Side-chain substitutions in a minibinder against the copper chaperone CopZ

A leucine on a helix of CopZ, a copper chaperone from Actinomycetes, lay at the centre of the binding site, with a serine and two cysteines to one side and a pair of aspartates to the other. The binder was a helical protein of 82 residues. All structures and changes in binding reported here came from computation, not from measurement.

Target sequence: MSSTLQLTVRGMHCGSCALLIDDALAGLPGVIDSRTSTRAGRSTVTHDHRTAEFEIIAAIEELGYRAEPAVG

Starting binder sequence: SVLRRLKAMLRVLQAKVEAFRARGRRSPRAEREFRKVVEKTDMLANFVAEREAHPSPGEDRKIRMLMGVVLRKEAALRRLAQ

A model of the two together, with the target as the first chain:
Amino acid sequence: MSSTLQLTVRGMHCGSCALLIDDALAGLPGVIDSRTSTRAGRSTVTHDHRTAEFEIIAAIEELGYRAEPAVG
Amino acid sequence: SVLRRLKAMLRVLQAKVEAFRARGRRSPRAEREFRKVVEKTDMLANFVAEREAHPSPGEDRKIRMLMGVVLRKEAALRRLAQ
């Protein structure tokens, strides 16, 4: 069973940021899919129990961005 | 330069994408995954073109990280080809 997490991501300045974020998330064992948009300032991540939400946020922040759950 | 190396790696990825596209027999799932690889490959191409037109010093680390992205997309294509 998988869940979808929507994140607001700050600090992305160009399309390469989205590439780096999606690549880093793909390396996490429970991340099934991700799509990050620099223009929208968002990342949508599908994940299962093997990767917790805090781990997804930590991976994005390790790259130097700020990430938090999106409201709404 | 590191940008020139990234560009060379990207050309190899682009050739592999075209070779995979030419096979012509894919399940709907494989097609969806292939289109994701194509999208990321296009984004990489846009980055390289932009930096060739407007050089930006101080990006060597980012460019080396993008080389990693290229390698992992090649791996994704290999898995789809199995």
């Amino acid at each position: 069973m998988s869940s979808t997490l929507q994140l607001t991501v700050r600090g992305m300045h160009c399309g390469s940021c989205a590439l780096l974020i999606d690549d880093a998330l793909a390396g996490l064992p429970g991340v099934i899919d991700s799509r990050t948009s620099t223009r929208a300032g968002r990342s949508t991540v599908t994940h299962d129990h093997r990767t917790a939400e805090f781990e997804i946020i930590a991976a994005i922040e390790e790259l130097g961005y700020r990430a938090e759950p999106a409201v709404g | 330069s590191v940008l020139r190396r990234l560009k060379a790696m990207l050309r190899v990825l682009q050739a592999k994408v075209e070779a995979f596209r030419a096979r012509g027999r894919r399940s709907p799932r494989a097609e969806r995954e292939f289109r994701k690889v194509v999208e990321k490959t296009d984004m990489l191409a846009n980055f390289v073109a932009e930096r060739e037109a407007h050089p930006s010093p101080g990006e060597d680390r980012k460019i080396r990280m993008l080389m990693g992205v290229v390698l992992r997309k090649e791996a994704a294509l290999r898995r789809l080809a199995q």

From the binder's second helix, Lys40, Met43 and Leu44 gathered around that leucine, target Leu19, while Phe47 rested on target Ser16. Binder Lys36 and Lys40 formed salt bridges with target Asp33 and Asp22, respectively. From the third helix, Lys62 hydrogen-bonded to target Ser16, Met65 met target Leu20, and Leu66 spanned target Ser16, Leu19 and Leu20. Binder Val69 and Arg72 lay against target Asp23, the arginine forming a salt bridge. Each variant was compared with the baseline, the best design up to that point, and all substitutions were in the binder.

It seemed that p.Ala15Arg/p.Leu44Met/p.Arg72Asn, when placed in the starting design, was highly unfavorable to predicted binding. No reliable complex emerged. Leu44 had touched target Leu19 and Arg72 had paired with target Asp23, whereas Ala15, in the first helix, had no stable contact. The loss could not be assigned to any one substitution.

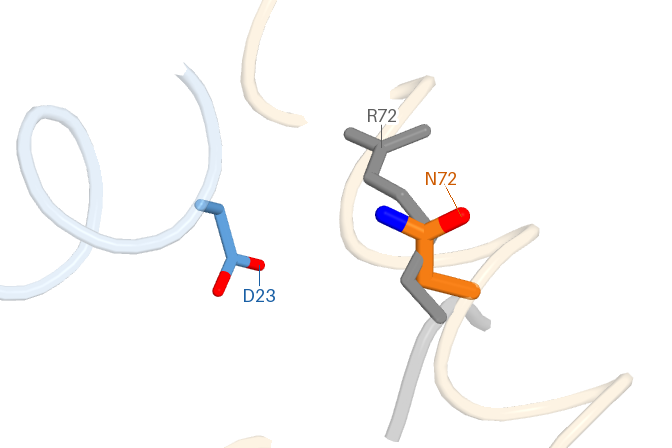
The p.Arg72Asn substitution beside target Asp23, with the old side chain in gray, the new in orange and target residues in blue. Here and below, any dashes link polar atoms that lie close in one sampled model; the text follows the consensus of the predictions, so the two can differ.

The p.Ile63His/p.Arg78Glu variant amounted to a downgrade in modelled binding. Neither third-helix position held a steady contact before or after, but binder Lys62 lost its hydrogen bond to target Ser16, possibly an indirect effect of changing its neighbor.

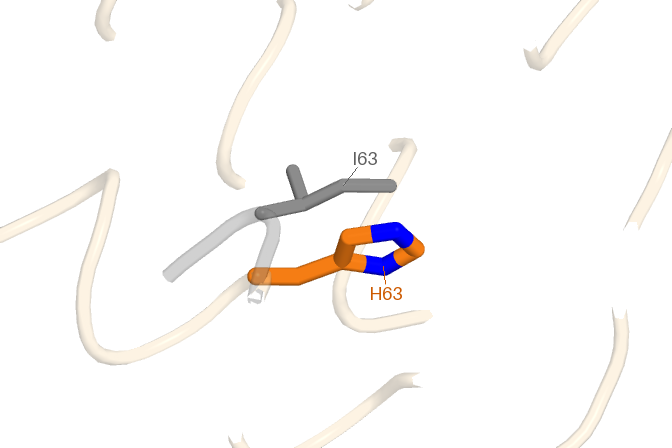
The p.Ile63His substitution, with no target residue near enough to draw.

The p.Lys36His/p.Lys40His/p.Arg72Lys variant was predicted to be a severely impaired binder. Its position on the target was uncertain. The original residues had paired with target Asp33, Asp22 and Asp23, and histidine, mostly uncharged at neutral pH, would probably sustain such pairing poorly.

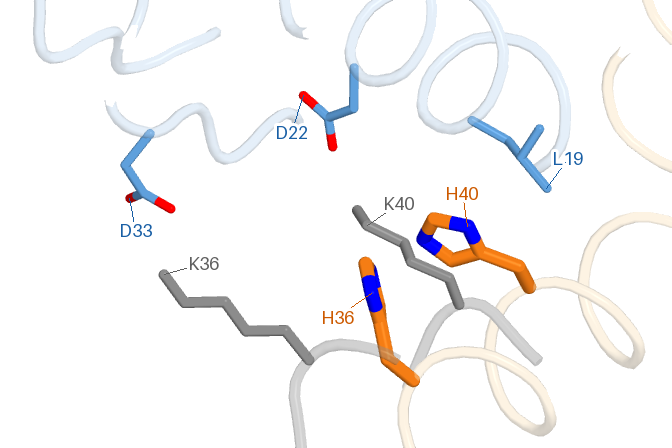
The p.Lys36His/p.Lys40His substitutions with target Leu19, Asp22 and Asp33.

For p.Phe47Met/p.Val69Ile, computed affinity fell steeply relative to the baseline. An aromatic ring over target Ser16 became a flexible chain, and the side chain against target Asp23 grew by a carbon. Hydrophobicity alone was apparently insufficient, since no dependable binding geometry remained.

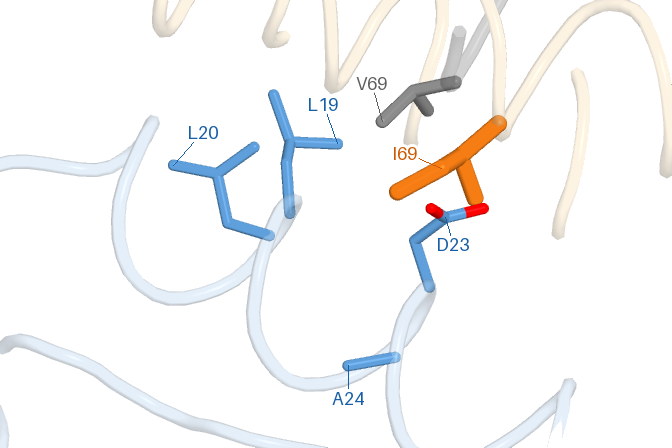
The p.Val69Ile substitution, overlaid on the baseline pose, with target Leu19, Leu20, Asp23 and Ala24.

What p.Met43Asp/p.Leu66Phe/p.Arg72His did to predicted binding was reduce it greatly. It put a charge where methionine had met target Leu19, enlarged the central Leu66 and removed the arginine paired with target Asp23. Crowding at position 66 was plausible, but there was no trustworthy complex in which to check.

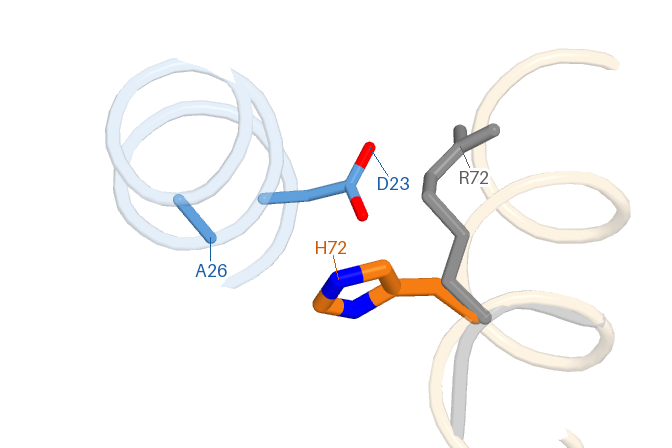
The p.Arg72His substitution, overlaid on the baseline pose, with target Asp23 and Ala26.

The verdict on p.Lys40Ser/p.Phe47Tyr/p.Arg72Ser was sharply reduced binding in the prediction. Short serines replaced the partners of target Asp22 and Asp23, and the ring on target Ser16 gained a hydroxyl. The binder could not be placed reliably, and the cause stayed unresolved.

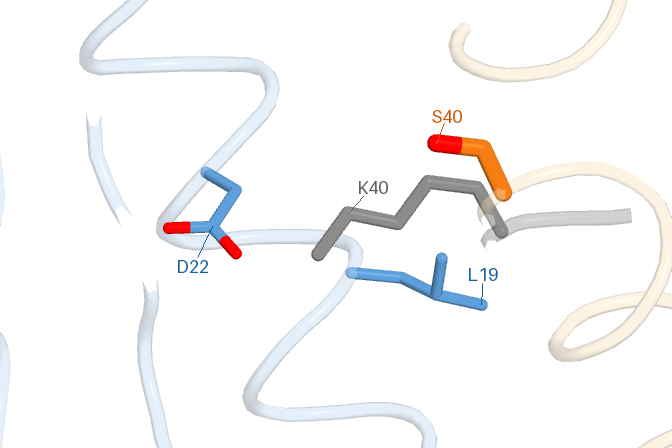
The p.Lys40Ser substitution with target Leu19 and Asp22.

Placed in the baseline, p.Lys40Met/p.Phe47Trp/p.Lys62Tyr appeared strongly unfavorable to computed binding. The charge facing target Asp22 was removed, and bulkier side chains replaced both Phe47 and Lys62 beside target Ser16. These may have crowded the serine, although the modelled arrangement was too uncertain to tell.

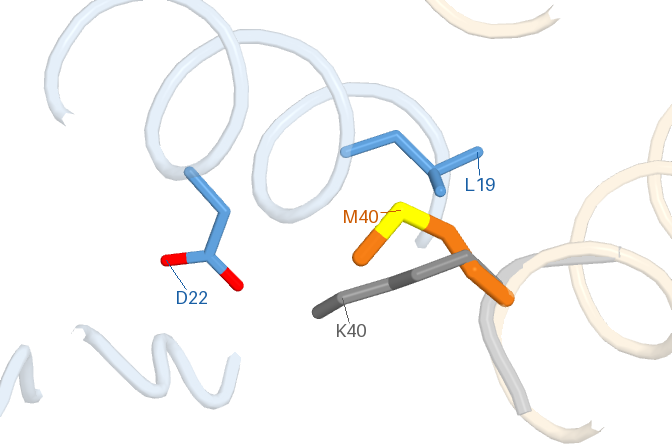
The p.Lys40Met substitution, overlaid on the baseline pose, with target Leu19 and Asp22.

The p.Glu33Lys/p.Lys36Arg/p.Arg72Asn variant represented an upgrade to predicted binding and became the baseline. Where Lys36 had paired with target Asp33, Arg36 bridged to target Asp22 and hydrogen-bonded to the backbone of target Ser34, despite the like charge of target Arg35 nearby. Arginine's broad guanidinium group can serve several acceptors at once, which may have suited this spot. Asn72 exchanged the salt bridge with target Asp23 for a hydrogen bond, and binder Lys73 took over the charge pairing. Binder position 33 made no stable contact in either form. No single substitution could be credited, but Asn72, also present in the first variant, was evidently acceptable in this company.

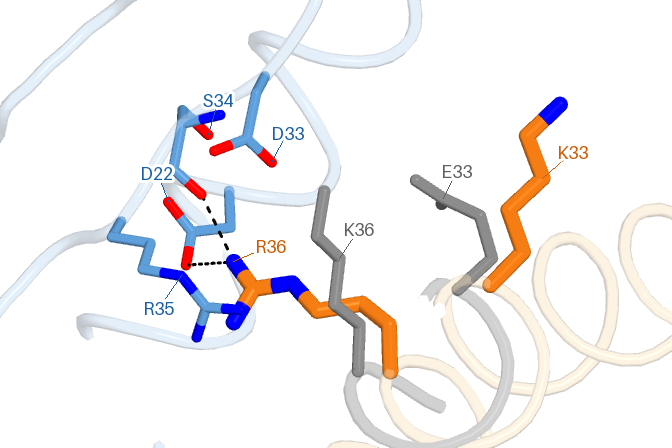
The p.Glu33Lys/p.Lys36Arg substitutions with target Asp22, Asp33, Ser34 and Arg35.

The p.Arg36Glu/p.Arg51Glu/p.Val69Ala variant was computed to be a badly impaired binder. It had no well-defined placement. Glu36 would probably be repelled by target Asp22, and Ala69 offered less surface to target Asp23. The replaced Arg51 had only grazed target Cys14.

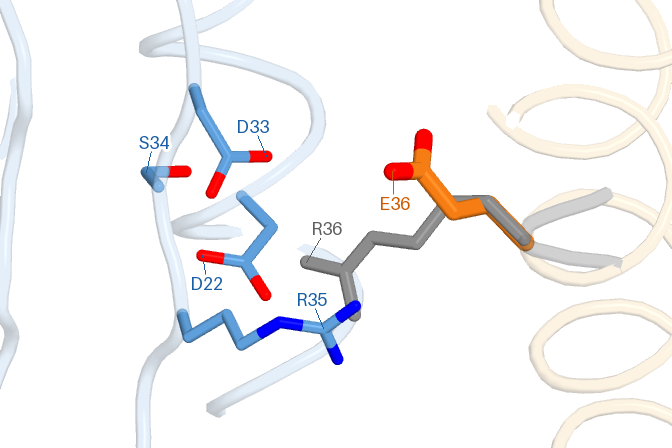
The p.Arg36Glu substitution, overlaid on the baseline pose, with target Asp22, Asp33, Ser34 and Arg35.

For p.Met43Asn/p.Phe47Met, expected affinity dropped far below the baseline. The old side chains had covered target Leu19 and Ser16, and the new contacts could not be established. A second loss involving Met47 suggested that the phenyl ring mattered, though neither variant isolated it.

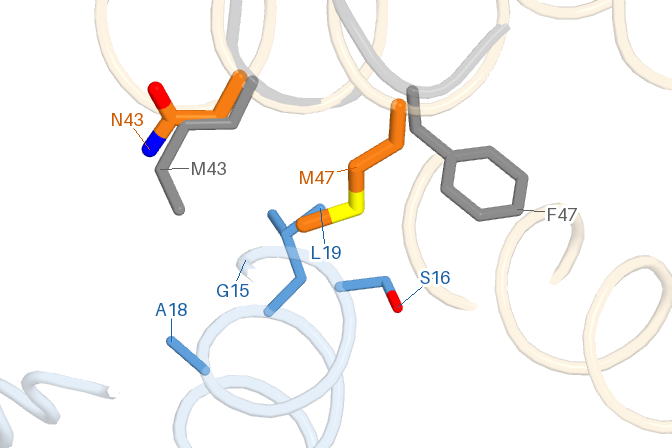
The p.Met43Asn/p.Phe47Met substitutions, overlaid on the baseline pose, with target Gly15, Ser16, Ala18 and Leu19.

The effect of p.Leu66Arg/p.Asn72Val was to reduce modelled binding drastically. No credible complex was obtained. Arginine likely fitted poorly against nonpolar target Leu19 and Leu20, and valine's side chain could not reproduce the hydrogen bond to target Asp23.

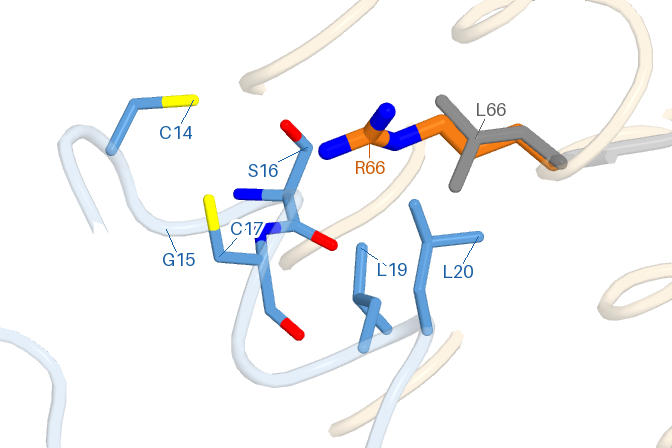
The p.Leu66Arg substitution, overlaid on the baseline pose, with target Cys14, Ser16, Cys17, Leu19 and Leu20.

The computed verdict on p.Arg36Tyr/p.Met43Leu was much weaker binding. Tyrosine lacked the charge that had paired with target Asp22, while a branched leucine replaced the flexible methionine on target Leu19. Either might have contributed to the loss of a settled binding mode.

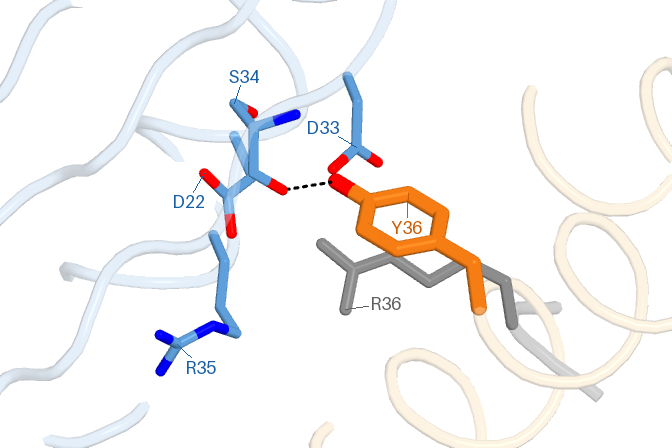
The p.Arg36Tyr substitution with target Asp22, Asp33, Ser34 and Arg35.

It seemed that p.Glu39Tyr/p.Val69Tyr/p.Lys73Asn was very unfavorable to predicted binding. Binder Glu39 and Lys73 had formed salt bridges with target Arg35 and Asp23, respectively, and both charges were removed. A tyrosine may also have been too large for the place of Val69 beside that aspartate, though the resulting geometry was unreliable.

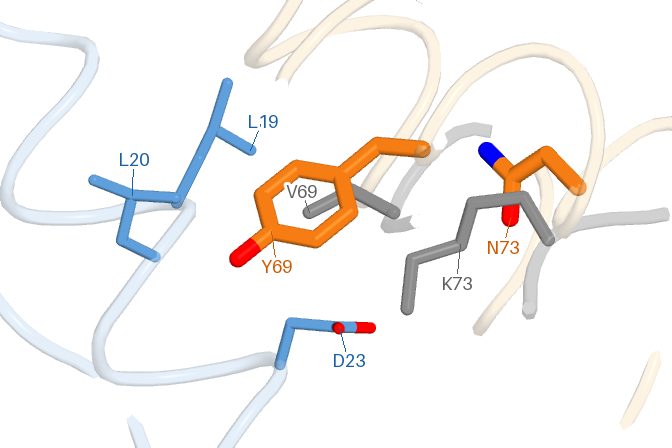
The p.Val69Tyr/p.Lys73Asn substitutions with target Leu19, Leu20 and Asp23.

The p.Glu39Leu/p.Phe47Asp/p.Leu66Gly variant was a major downgrade to modelled binding. It gave up the partner of target Arg35 and much of the nonpolar cover over target Ser16, Leu19 and Leu20, leaving no convincing complex. Glycine may also have weakened the binder's third helix.

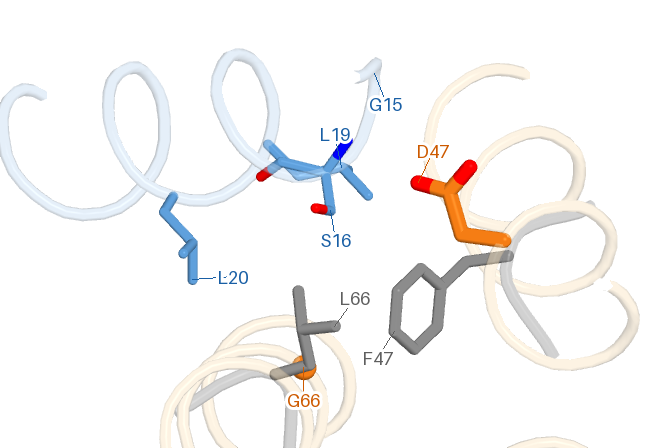
The p.Phe47Asp/p.Leu66Gly substitutions, overlaid on the baseline pose, with target Gly15, Ser16, Leu19 and Leu20.

The p.Lys62His/p.Leu71Glu variant was predicted to be an improved binder and was carried forward. In the preceding baseline, Lys62 had merely brushed target Cys14, Ser16 and Leu20. His62 settled against them and hydrogen-bonded to the serine, as suits a compact ring with polar nitrogens. Binder position 71 had no stable contact before or after, so histidine was the likelier contributor, although it was not tested alone.

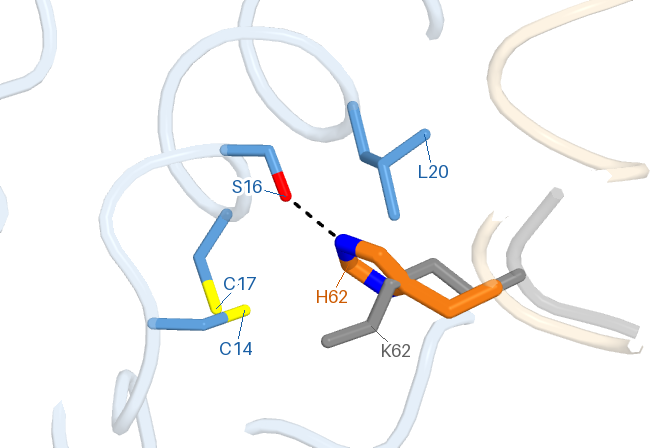
The p.Lys62His substitution with target Cys14, Ser16, Cys17 and Leu20.

For p.Val12Arg/p.Lys40Asp/p.Met43Asp, predicted affinity rose, and the variant became the baseline. Both new aspartates lay against target Leu19, while position 12, in the binder's first helix, remained without a steady contact. The salt bridge from position 40 to target Asp22 disappeared, as did that from binder Lys73 to target Asp23 and the contact of binder Leu66 with target Leu19. These contacts did not explain the gain. Asp43, earlier part of a losing combination, was tolerated here.

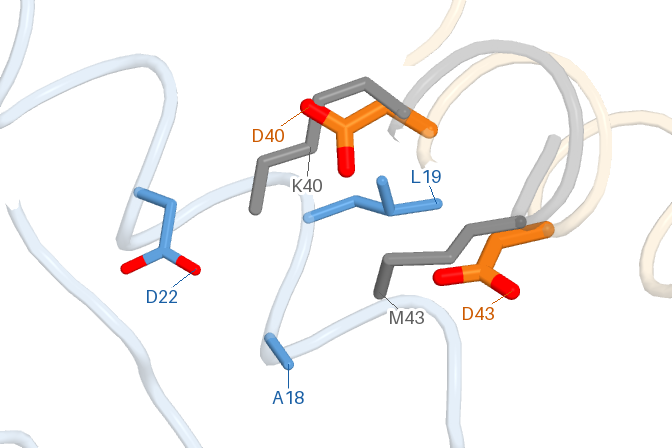
The p.Lys40Asp/p.Met43Asp substitutions with target Ala18, Leu19 and Asp22.

This last variant was the best overall, with a confidently modelled interface and far better predicted binding than the start. It carried p.Val12Arg/p.Glu33Lys/p.Lys36Arg/p.Lys40Asp/p.Met43Asp/p.Lys62His/p.Leu71Glu/p.Arg72Asn.

Final binder sequence: SVLRRLKAMLRRLQAKVEAFRARGRRSPRAERKFRRVVEDTDDLANFVAEREAHPSPGEDRHIRMLMGVVENKEAALRRLAQ

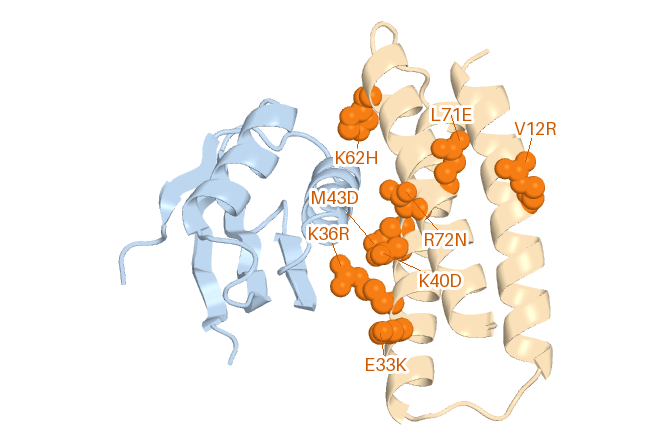
The final complex, with the target in pale blue, the binder in pale orange and side chains that differ from the start as orange spheres.

Overall, the predictions favored a nonpolar centre on the binder: Leu44 on target Leu19, Phe47 on target Ser16, Met65 and Leu66 on target Leu20, and a small Val69 beside target Asp23. Around it, they favored polar side chains. Binder Arg36 finally bridged target Asp22 and Asp33 while bonding to the backbone of target Ser34, and binder Glu39 paired with target Arg35. Binder His62 and Asn72 combined close packing with hydrogen bonds to target Ser16 and Asp23, respectively. Binder positions 40 and 43 accepted aspartate together, so preserving every salt bridge was unnecessary.

The predictions disfavored every variant that replaced binder Phe47, Leu66, Val69 or Glu39, or removed the positive charge at position 36. Because these changes always came with others, they marked likely rather than proven constraints. The favored course was to keep the size and shape of the nonpolar centre and to surround it with side chains that both fit against the target and hydrogen-bond to it.